# Fitting a minibinder to an XRE-family regulator

The surface this binder covers is mostly helical, with a few loops, and mixes hydrophobic and polar side chains. It belongs to a transcriptional regulator from Sharpea that contains an XRE-family helix-turn-helix domain. All structures and outcomes here come from a prediction model, and real binding may differ.

Target sequence: MSKNVNYNLGGRVKTLRENRGWSQEKLATKVGVTTAYLGDIERNTKNPTFHVITHIAQAFCMSLTEFFDEQILPSSDDLEFIDREIIQELSTFTDPMDKKSILKIILLIKSLQSTPDKKELE

Starting binder, 87 residues in four helices: SLERFLDEQLRRLRRLREEAEAEGPPSEAEREELEAFARELEEEFPQGFSPSAFDGAFQAFLAVAQNPAVRIQAAIVTVELIKRALQ

Here is the predicted structure of the unmutated complex.
């Protein structure tokens, strides 16, 4: 079993489907995939393509942002990664959500640069 | 500056991508998925730059992409488009 290391996609899909009272067959029809494939997605035994995940969000009438809406709390290390000058530039955005979104993207990029270190003892 | 910071991130990401590709290059299917991701981000520009749309699409792609080289390339695409939008 390969763990879903970044996001419980199947659990999110199942929760949203069940909250609407939909069968797997109904959602699969809305997305344009087989019921078996959707079931595998919900069980995290198959990984959907990017196209399929966008269609799933559309079937729920959700933007990708709404589908993946998670609270991200920056750590002290995260704040050190982002220079004060950069934070000041981000504050010129008129929409606070835009600043939050750019920060989330920067933090996701940071996480991709953090490989398991050979000196895992930190 | 933000632009200089993003340039530094791109240099680091491109180096990491090269290392990751040596261990596991993207398949043709994975390259097609990267193109679909890039198109999703590009389609946001006619509506104006939307950081939240970029955030959502990037998270969605990272939720499904497992190859490290592919995940890093998605980050590179995202940063390049953000830089273009901020010019």
């Amino acid at each position: 079993m390969s763990k879903n290391v970044n996001y419980n996609l199947g659990g999110r899909v199942k929760t949203l489907r069940e909250n609407r009272g939909w069968s797997q067959e109904k959602l699969a029809t809305k997305v344009g995939v087989t019921t078996a494939y959707l079931g595998d997605i919900e069980r995290n035994t198959k990984n959907p393509t990017f196209h399929v995940i966008t269609h799933i969000a559309q079937a729920f009438c959700m933007s990708l942002t709404e589908f993946f809406d998670e609270q991200i709390l920056p750590s002290s290390d995260d704040l050190e990664f982002i220079d004060r000058e950069i934070i000041q530039e981000l504050s010129t955005f008129t929409d606070p959500m835009d600043k939050k979104s750019i920060l989330k993207i920067i933090l996701l990029i940071k996480s991709l640069q953090s490989t398991p270190d050979k000196k895992e003892l930190e | 500056s933000l632009e200089r910071f993003l340039d530094e991130q791109l240099r680091r990401l491109r180096r990491l991508r090269e290392e990751a590709e040596a261990e596991g290059p993207p398949s043709e299917a994975e390259r097609e998925e990267l193109e679909a991701f890039a198109r999703e981000l590009e389609e946001e520009f006619p509506q104006g730059f939307s950081p939240s749309a970029f955030d959502g699409a990037f998270q969605a792609f990272l939720a499904v992409a497992q190859n490290p080289a592919v995940r890093i390339q998605a980050a590179i695409v995202t940063v390049e488009l953000i830089k273009r939008a901020l010019q």

Each mutant is built from the incumbent, the best design so far, and compared with it. Mutations always refer to the binder.

## 1. Q59F

What is the expected affinity change for Q59F? Binder Q59, in helix 3, rests against target F68.

Prediction: A large decrease. The model cannot place this mutant with confidence, so there are no contacts to explain the loss. The starting design remains the incumbent.

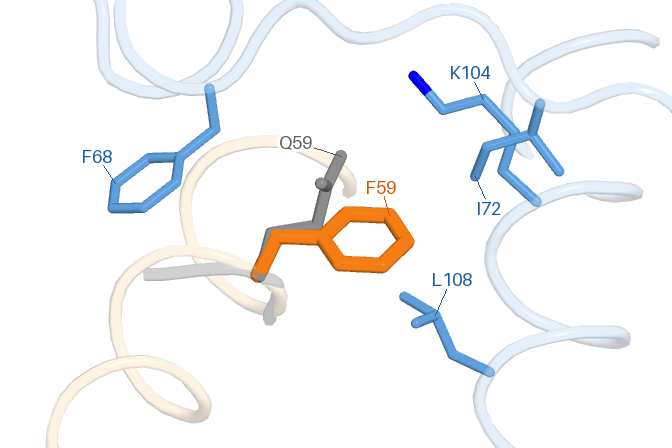
Q59F laid onto the earlier pose near target F68, I72, K104 and L108, with the old side chain gray, the new one orange and target residues blue. The close-ups each come from a single predicted structure, whose polar contacts are dashed; the text goes by what most predictions agree on, which may be fewer bonds.

## 2. A60Y

Hypothetically, would A60Y make the binder worse or better at binding? Binder A60, in helix 3, sits against target F50, L64 and F68.

Prediction: Worse, so it is dropped. The tyrosine hydrogen-bonds to the backbone of target P48, T49 and F50 but leaves L64, while binder E33 and F61 lose contacts with F50. The ring probably crowds a spot suited to a small residue.

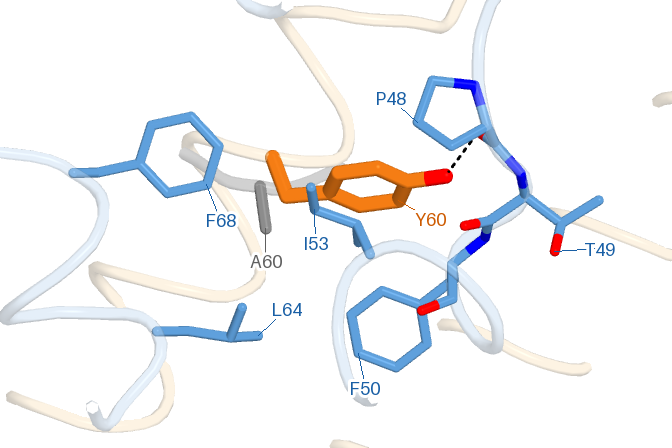
A60Y with target P48, T49, F50, I53, L64 and F68.

## 3. E40Y

Is E40Y predicted to let the binder engage the target more strongly? Binder E40, in helix 2, lies against target F50.

Prediction: Yes, more strongly. The tyrosine keeps F50 and also reaches target T54 and L64, and an aromatic ring likely suits this largely nonpolar patch better than a carboxylate. Elsewhere, binder D55 trades its salt bridge with target K104 for hydrogen bonds to T65 and S101. E40Y becomes the incumbent.

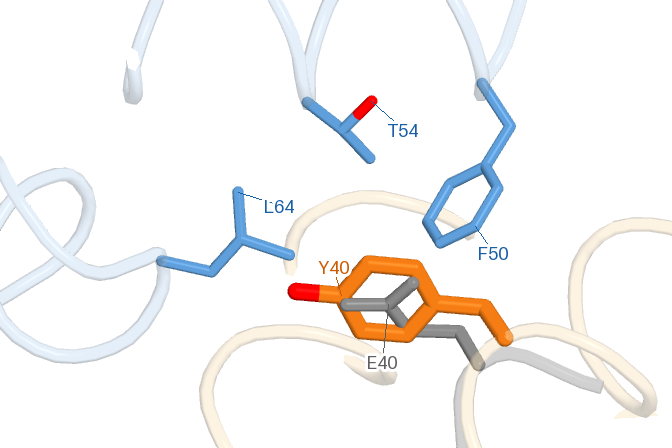
E40Y with target F50, T54 and L64.

## 4. F54K+L86K

Could F54K+L86K boost predicted binding? Binder F54, in helix 3, only grazes target I105, while L86, in helix 4, leans on target F93.

Prediction: No, it likely reduces binding. K54 finds no lasting partner, and K86 hardly reaches F93. Replacing hydrophobic residues with charges may cost packing at the interface or within the binder, though neither mutation can be singled out. The incumbent stays.

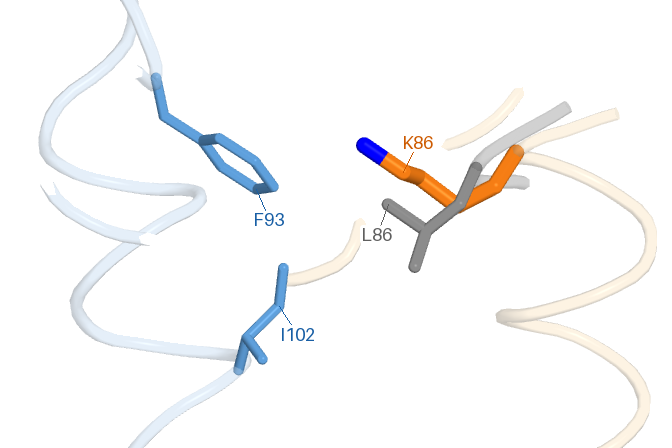
L86K with target F93 and I102.

## 5. A57G+R71W

How is affinity expected to change with A57G+R71W? Binder A57, in helix 3, brushes target F50 and L64, and R71, in helix 4, contacts target L112.

Prediction: It decreases, and the pair is discarded. The tryptophan keeps L112 and adds target K3, but binder Y40 loses target T54. Glycine may loosen helix 3, although its effect cannot be separated from the tryptophan's.

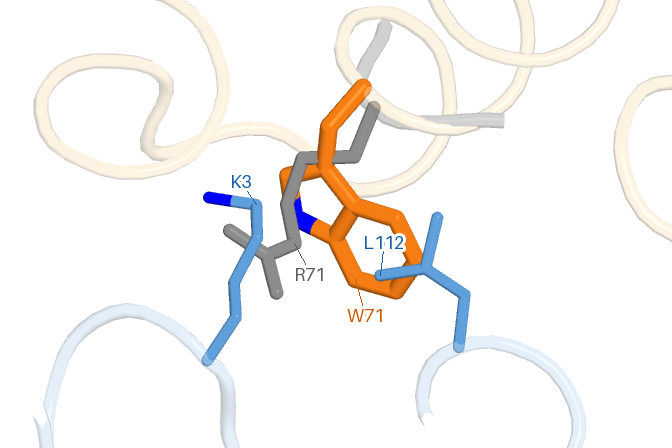
R71W with target K3 and L112.

## 6. F54E+R71P

Would F54E+R71P make modelled binding worse or better? Binder F54 has only a glancing contact with target I105, and R71 lies on target L112.

Prediction: Far worse, with no reliable placement on the target. Proline could disrupt helix 4, and a charge replacing F54 could disturb the binder's own packing, but no contacts are available to test either idea. The incumbent holds.

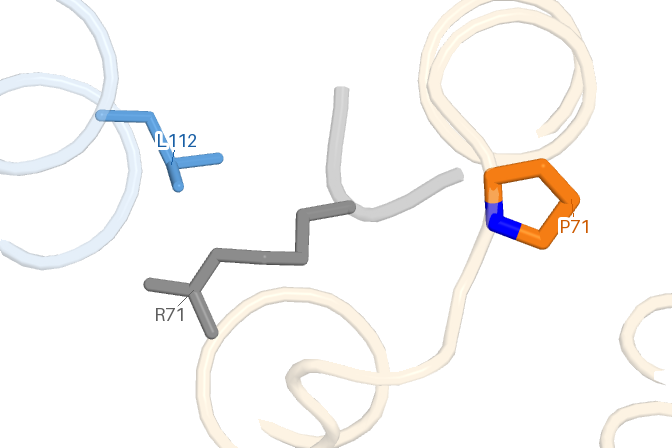
R71P laid onto the earlier pose beside target L112.

## 7. A36P+V64A+V79F

Will A36P+V64A+V79F give stronger engagement in the model? Binder A36, in helix 2, skims target F50. V64, in helix 3, fits against target P48 and I53 and makes a backbone hydrogen bond to N47. V79, in helix 4, meets target I109.

Prediction: No, much weaker, and none is kept. The binder shifts on the target. P36 contacts F50, but A64 retains only faint contacts, F79 leaves I109, and binder E33 loses target T49 and its bond to F50. Resizing two fitted valines and putting proline in a helix could each contribute.

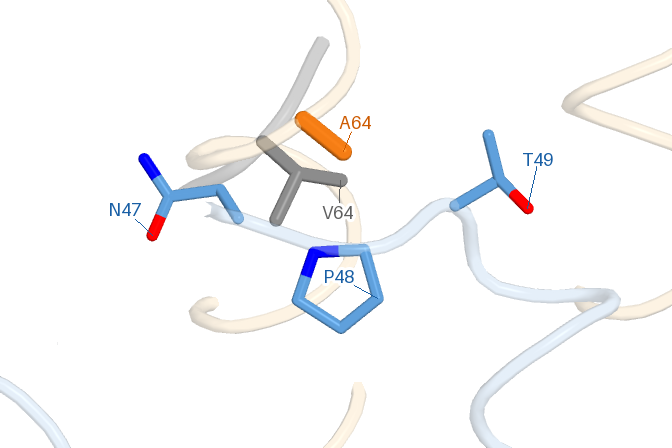
V64A near target N47, P48 and T49, with the old binder laid onto the new pose.

## 8. S52M+D55S+Q59D

Could S52M+D55S+Q59D, all in helix 3, raise predicted affinity? Binder S52 touches target M97 and bonds to T65 through its backbone. D55 hydrogen-bonds to target T65 and S101 and lies along K104 and I105. Q59 contacts target F68 and hydrogen-bonds to K104.

Prediction: No, it likely lowers affinity. M52 adds packing against T65 and D59 forms a salt bridge with K104, but S55 gives up the hydrogen bonds and the K104 contact. Short polar residues at 55 and 59 may cover this surface poorly. The incumbent is unchanged.

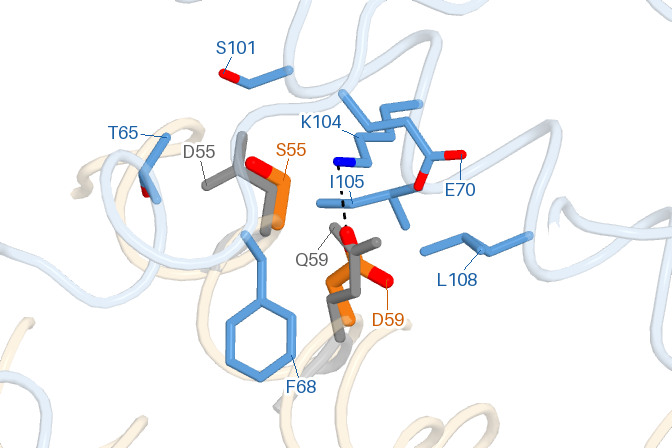
D55S and Q59D with target T65, F68, S101, K104 and I105.

## 9. E23S

What affinity change is expected for E23S? Binder E23, in helix 1, has no persistent contact with the target.

Prediction: None to speak of. Serine also stays clear of the target, which probably explains the tie. Binder R12 loses a hydrogen bond to target Q113 at no evident cost. The incumbent keeps its place.

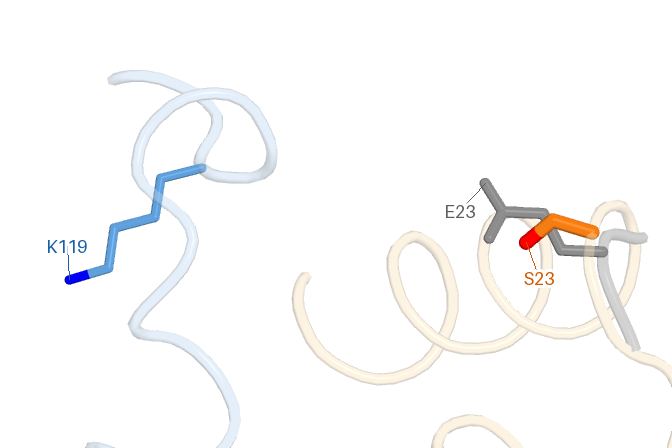
E23S with target K119.

## 10. E23Q+A57V

Hypothetically, is binding worse or better with E23Q+A57V? Binder E23 lies off the interface, and A57 just reaches target F50 and L64.

Prediction: Worse, so the mutant is set aside. Q23 stays out of contact. V57 presses on target L64, while binder A60 loses target F50. Since position 23 tolerated serine, valine is the likelier cause, perhaps through its bulk or its weaker preference for helices.

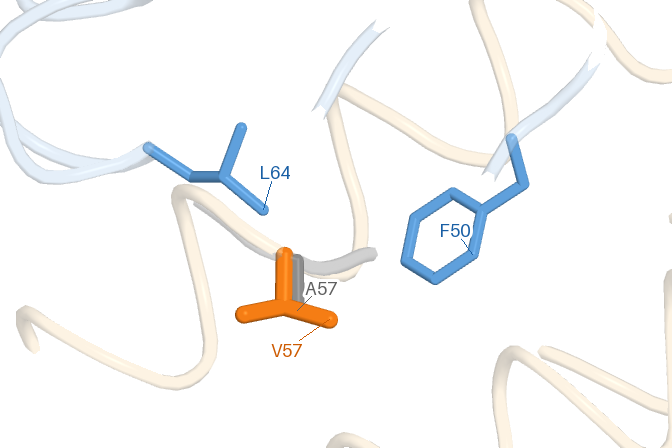
A57V with target F50 and L64.

## 11. E23N+L62A+A63R

Is E23N+L62A+A63R expected to strengthen the binder's hold? Binder E23 has no regular partner. In helix 3, L62 covers target L108 and L112, and A63 touches target F68.

Prediction: No, the hold weakens. N23 remains unengaged, and R63 adds target Y7 and a salt bridge with E70. However, A62 loses L112 and scarcely meets L108, and that lost hydrophobic cover may outweigh the gains. The incumbent stands.

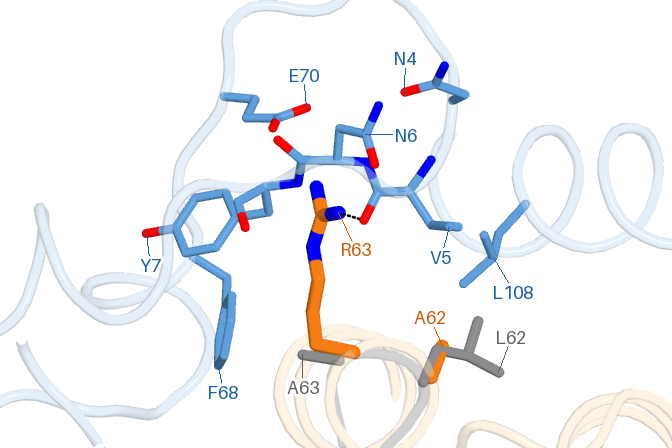
A63R and L62A with target Y7, F68, E70 and L108.

## 12. S52V+A57V

Could S52V+A57V improve computed binding? Binder S52 contacts target M97 and makes a backbone bond to T65, while A57 lightly touches target F50 and L64.

Prediction: No, binding likely falls, and neither is retained. V52 keeps those contacts and adds packing against T65, and V57 settles against F50 and L64. Binder D55 loses its bond to T65. Both mutants carrying A57V fare worse, suggesting that valine fits poorly there, though it is never tested alone.

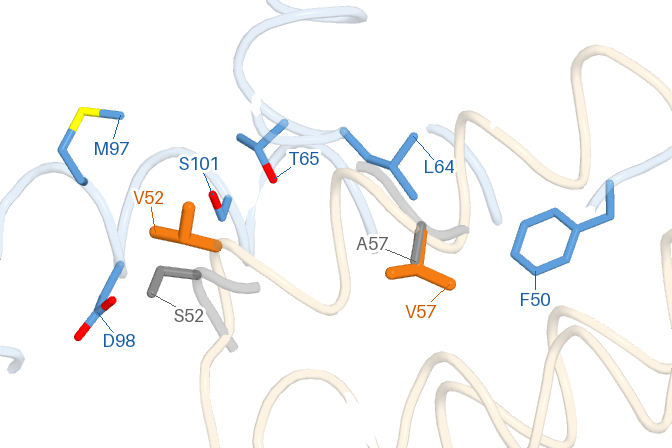
S52V and A57V with target F50, L64, T65 and M97.

## 13. A36E+D55V+Q59F

What is the expected affinity change for A36E+D55V+Q59F? Binder A36 grazes target F50. D55 hydrogen-bonds to target T65 and S101 and touches K104 and I105. Q59 rests on target F68 and hydrogen-bonds to K104.

Prediction: An increase, making this the incumbent. E36 lies against target F50 and H51 and hydrogen-bonds to H51. V55 contacts target E70, S101, K104 and I105, while F59 nestles among Y7, F68, I72 and L108.

Q59F alone fared far worse in the starting design, so its effect evidently depends on context. A nonpolar neighbor at 55 may help accommodate the ring, but E36 and Y40 are also present now.

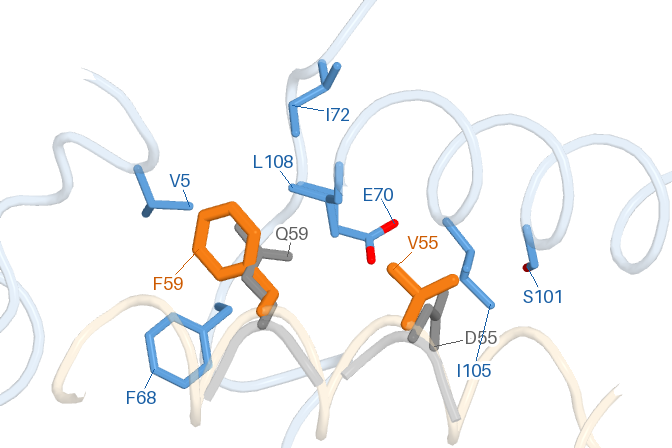
D55V and Q59F with target F68, E70, I72, S101, I105 and L108.

## 14. Q9E+A63Y

Would Q9E+A63Y leave predicted binding worse or better? Binder Q9, in helix 1, hydrogen-bonds to target Q113, and A63 touches target F68.

Prediction: Better, and both are carried forward. E9 keeps the bond to Q113. Y63 leaves F68 and spreads over target V5, Y7 and L9, and binder L62 also gains V5. Covering this hydrophobic stretch near the target's N-terminus is the likelier benefit, though the mutations are not tested separately.

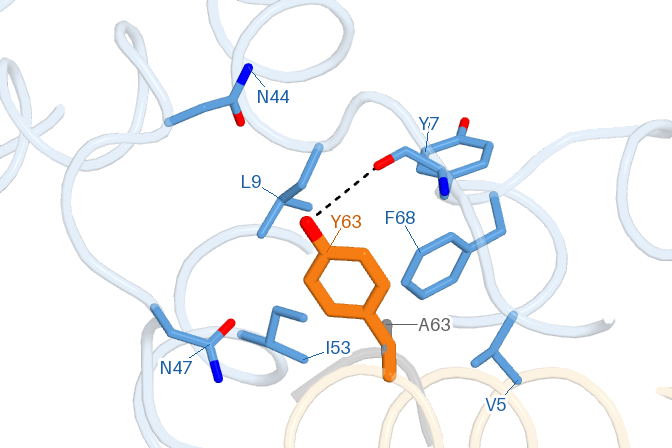
A63Y with target V5, Y7, L9 and F68.

## 15. E9P+V55L

Will E9P+V55L let the binder engage more strongly in the model? Binder E9 hydrogen-bonds to target Q113, and V55 now sits among target I72, S101, K104 and I105.

Prediction: Yes, more strongly, giving a new incumbent. P9 bonds to Q113 through its backbone, and L55 keeps the same partners. In helix 1, binder L2 gains target F93 and F5 gains E89, while binder F59 loses target L108. Leucine may fill its site better, or proline may reposition helix 1, but the contacts do not settle which.

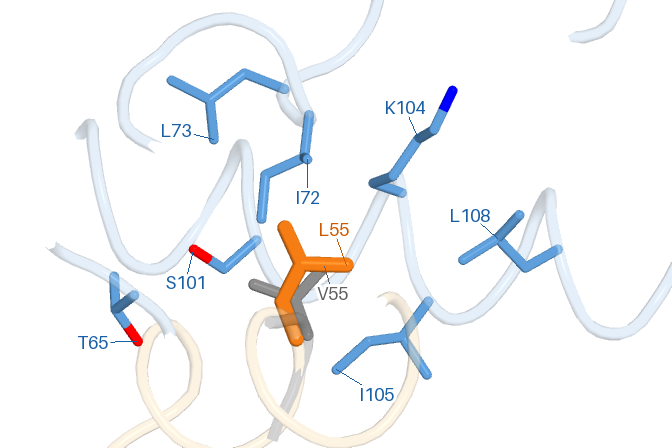
V55L with target I72, S101, K104 and I105.

## 16. A53S+R71I

Could A53S+R71I boost predicted affinity? Binder A53, in helix 3, brushes target T65, and R71 rests on target L112.

Prediction: No, it likely stays level. S53 remains peripheral and I71 keeps L112, suggesting that this contact needs side-chain carbons more than charge. The incumbent is retained.

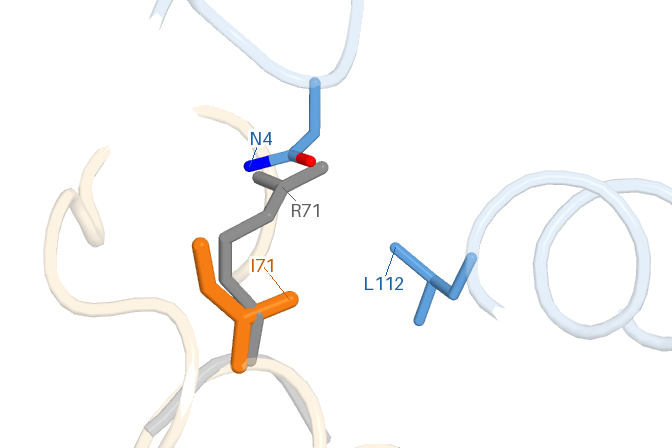
R71I with target N4 and L112.

## What this target wants from a binder

The best design is mutant 15, which differs from the start by Q9P+A36E+E40Y+D55L+Q59F+A63Y. It is predicted to bind far better, with a confidently modelled interface.

Final binder: SLERFLDEPLRRLRRLREEAEAEGPPSEAEREELEEFARYLEEEFPQGFSPSAFLGAFFAFLYVAQNPAVRIQAAIVTVELIKRALQ

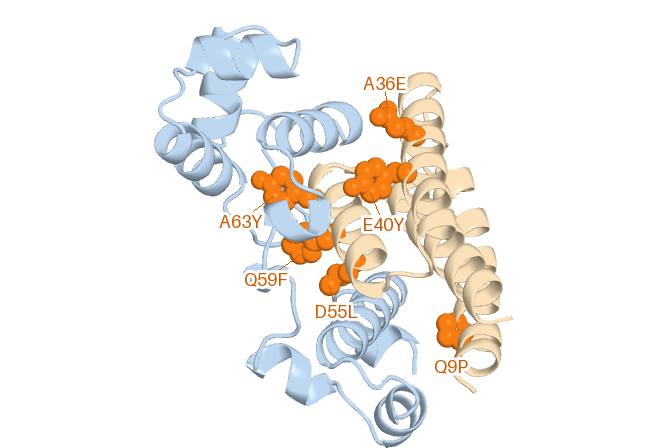
The final complex, with the target pale blue, the binder pale orange and the side chains that differ from the start as orange spheres.

The predictions favor a largely hydrophobic helix 3 at the center of the interface. Binder L55, F58 and L62 cover the target helix bearing I105, L108, I109 and L112. Aromatic residues at binder positions 59 and 63 reach target V5 and Y7, with F59 also meeting F68 and I72. That phenylalanine is favored only in combination with other mutations.

Around target F50, the predictions favor tyrosine at binder position 40, a small residue at 60 and valine at 64, with E33 and E36 supplying hydrogen bonds. At the margins, helix 1 meets target E89 and Q113, and binder V79 and I82 add nonpolar cover on target I109 and I105.

The predictions disfavor tyrosine at binder position 60. They also disfavor, though only within combined mutants, replacing A57, shrinking L62 or V64, charging position 54, and proline at 36 or 71. An added hydrogen bond or salt bridge is no guarantee of better predicted binding, and most improvements here come with broader nonpolar contact.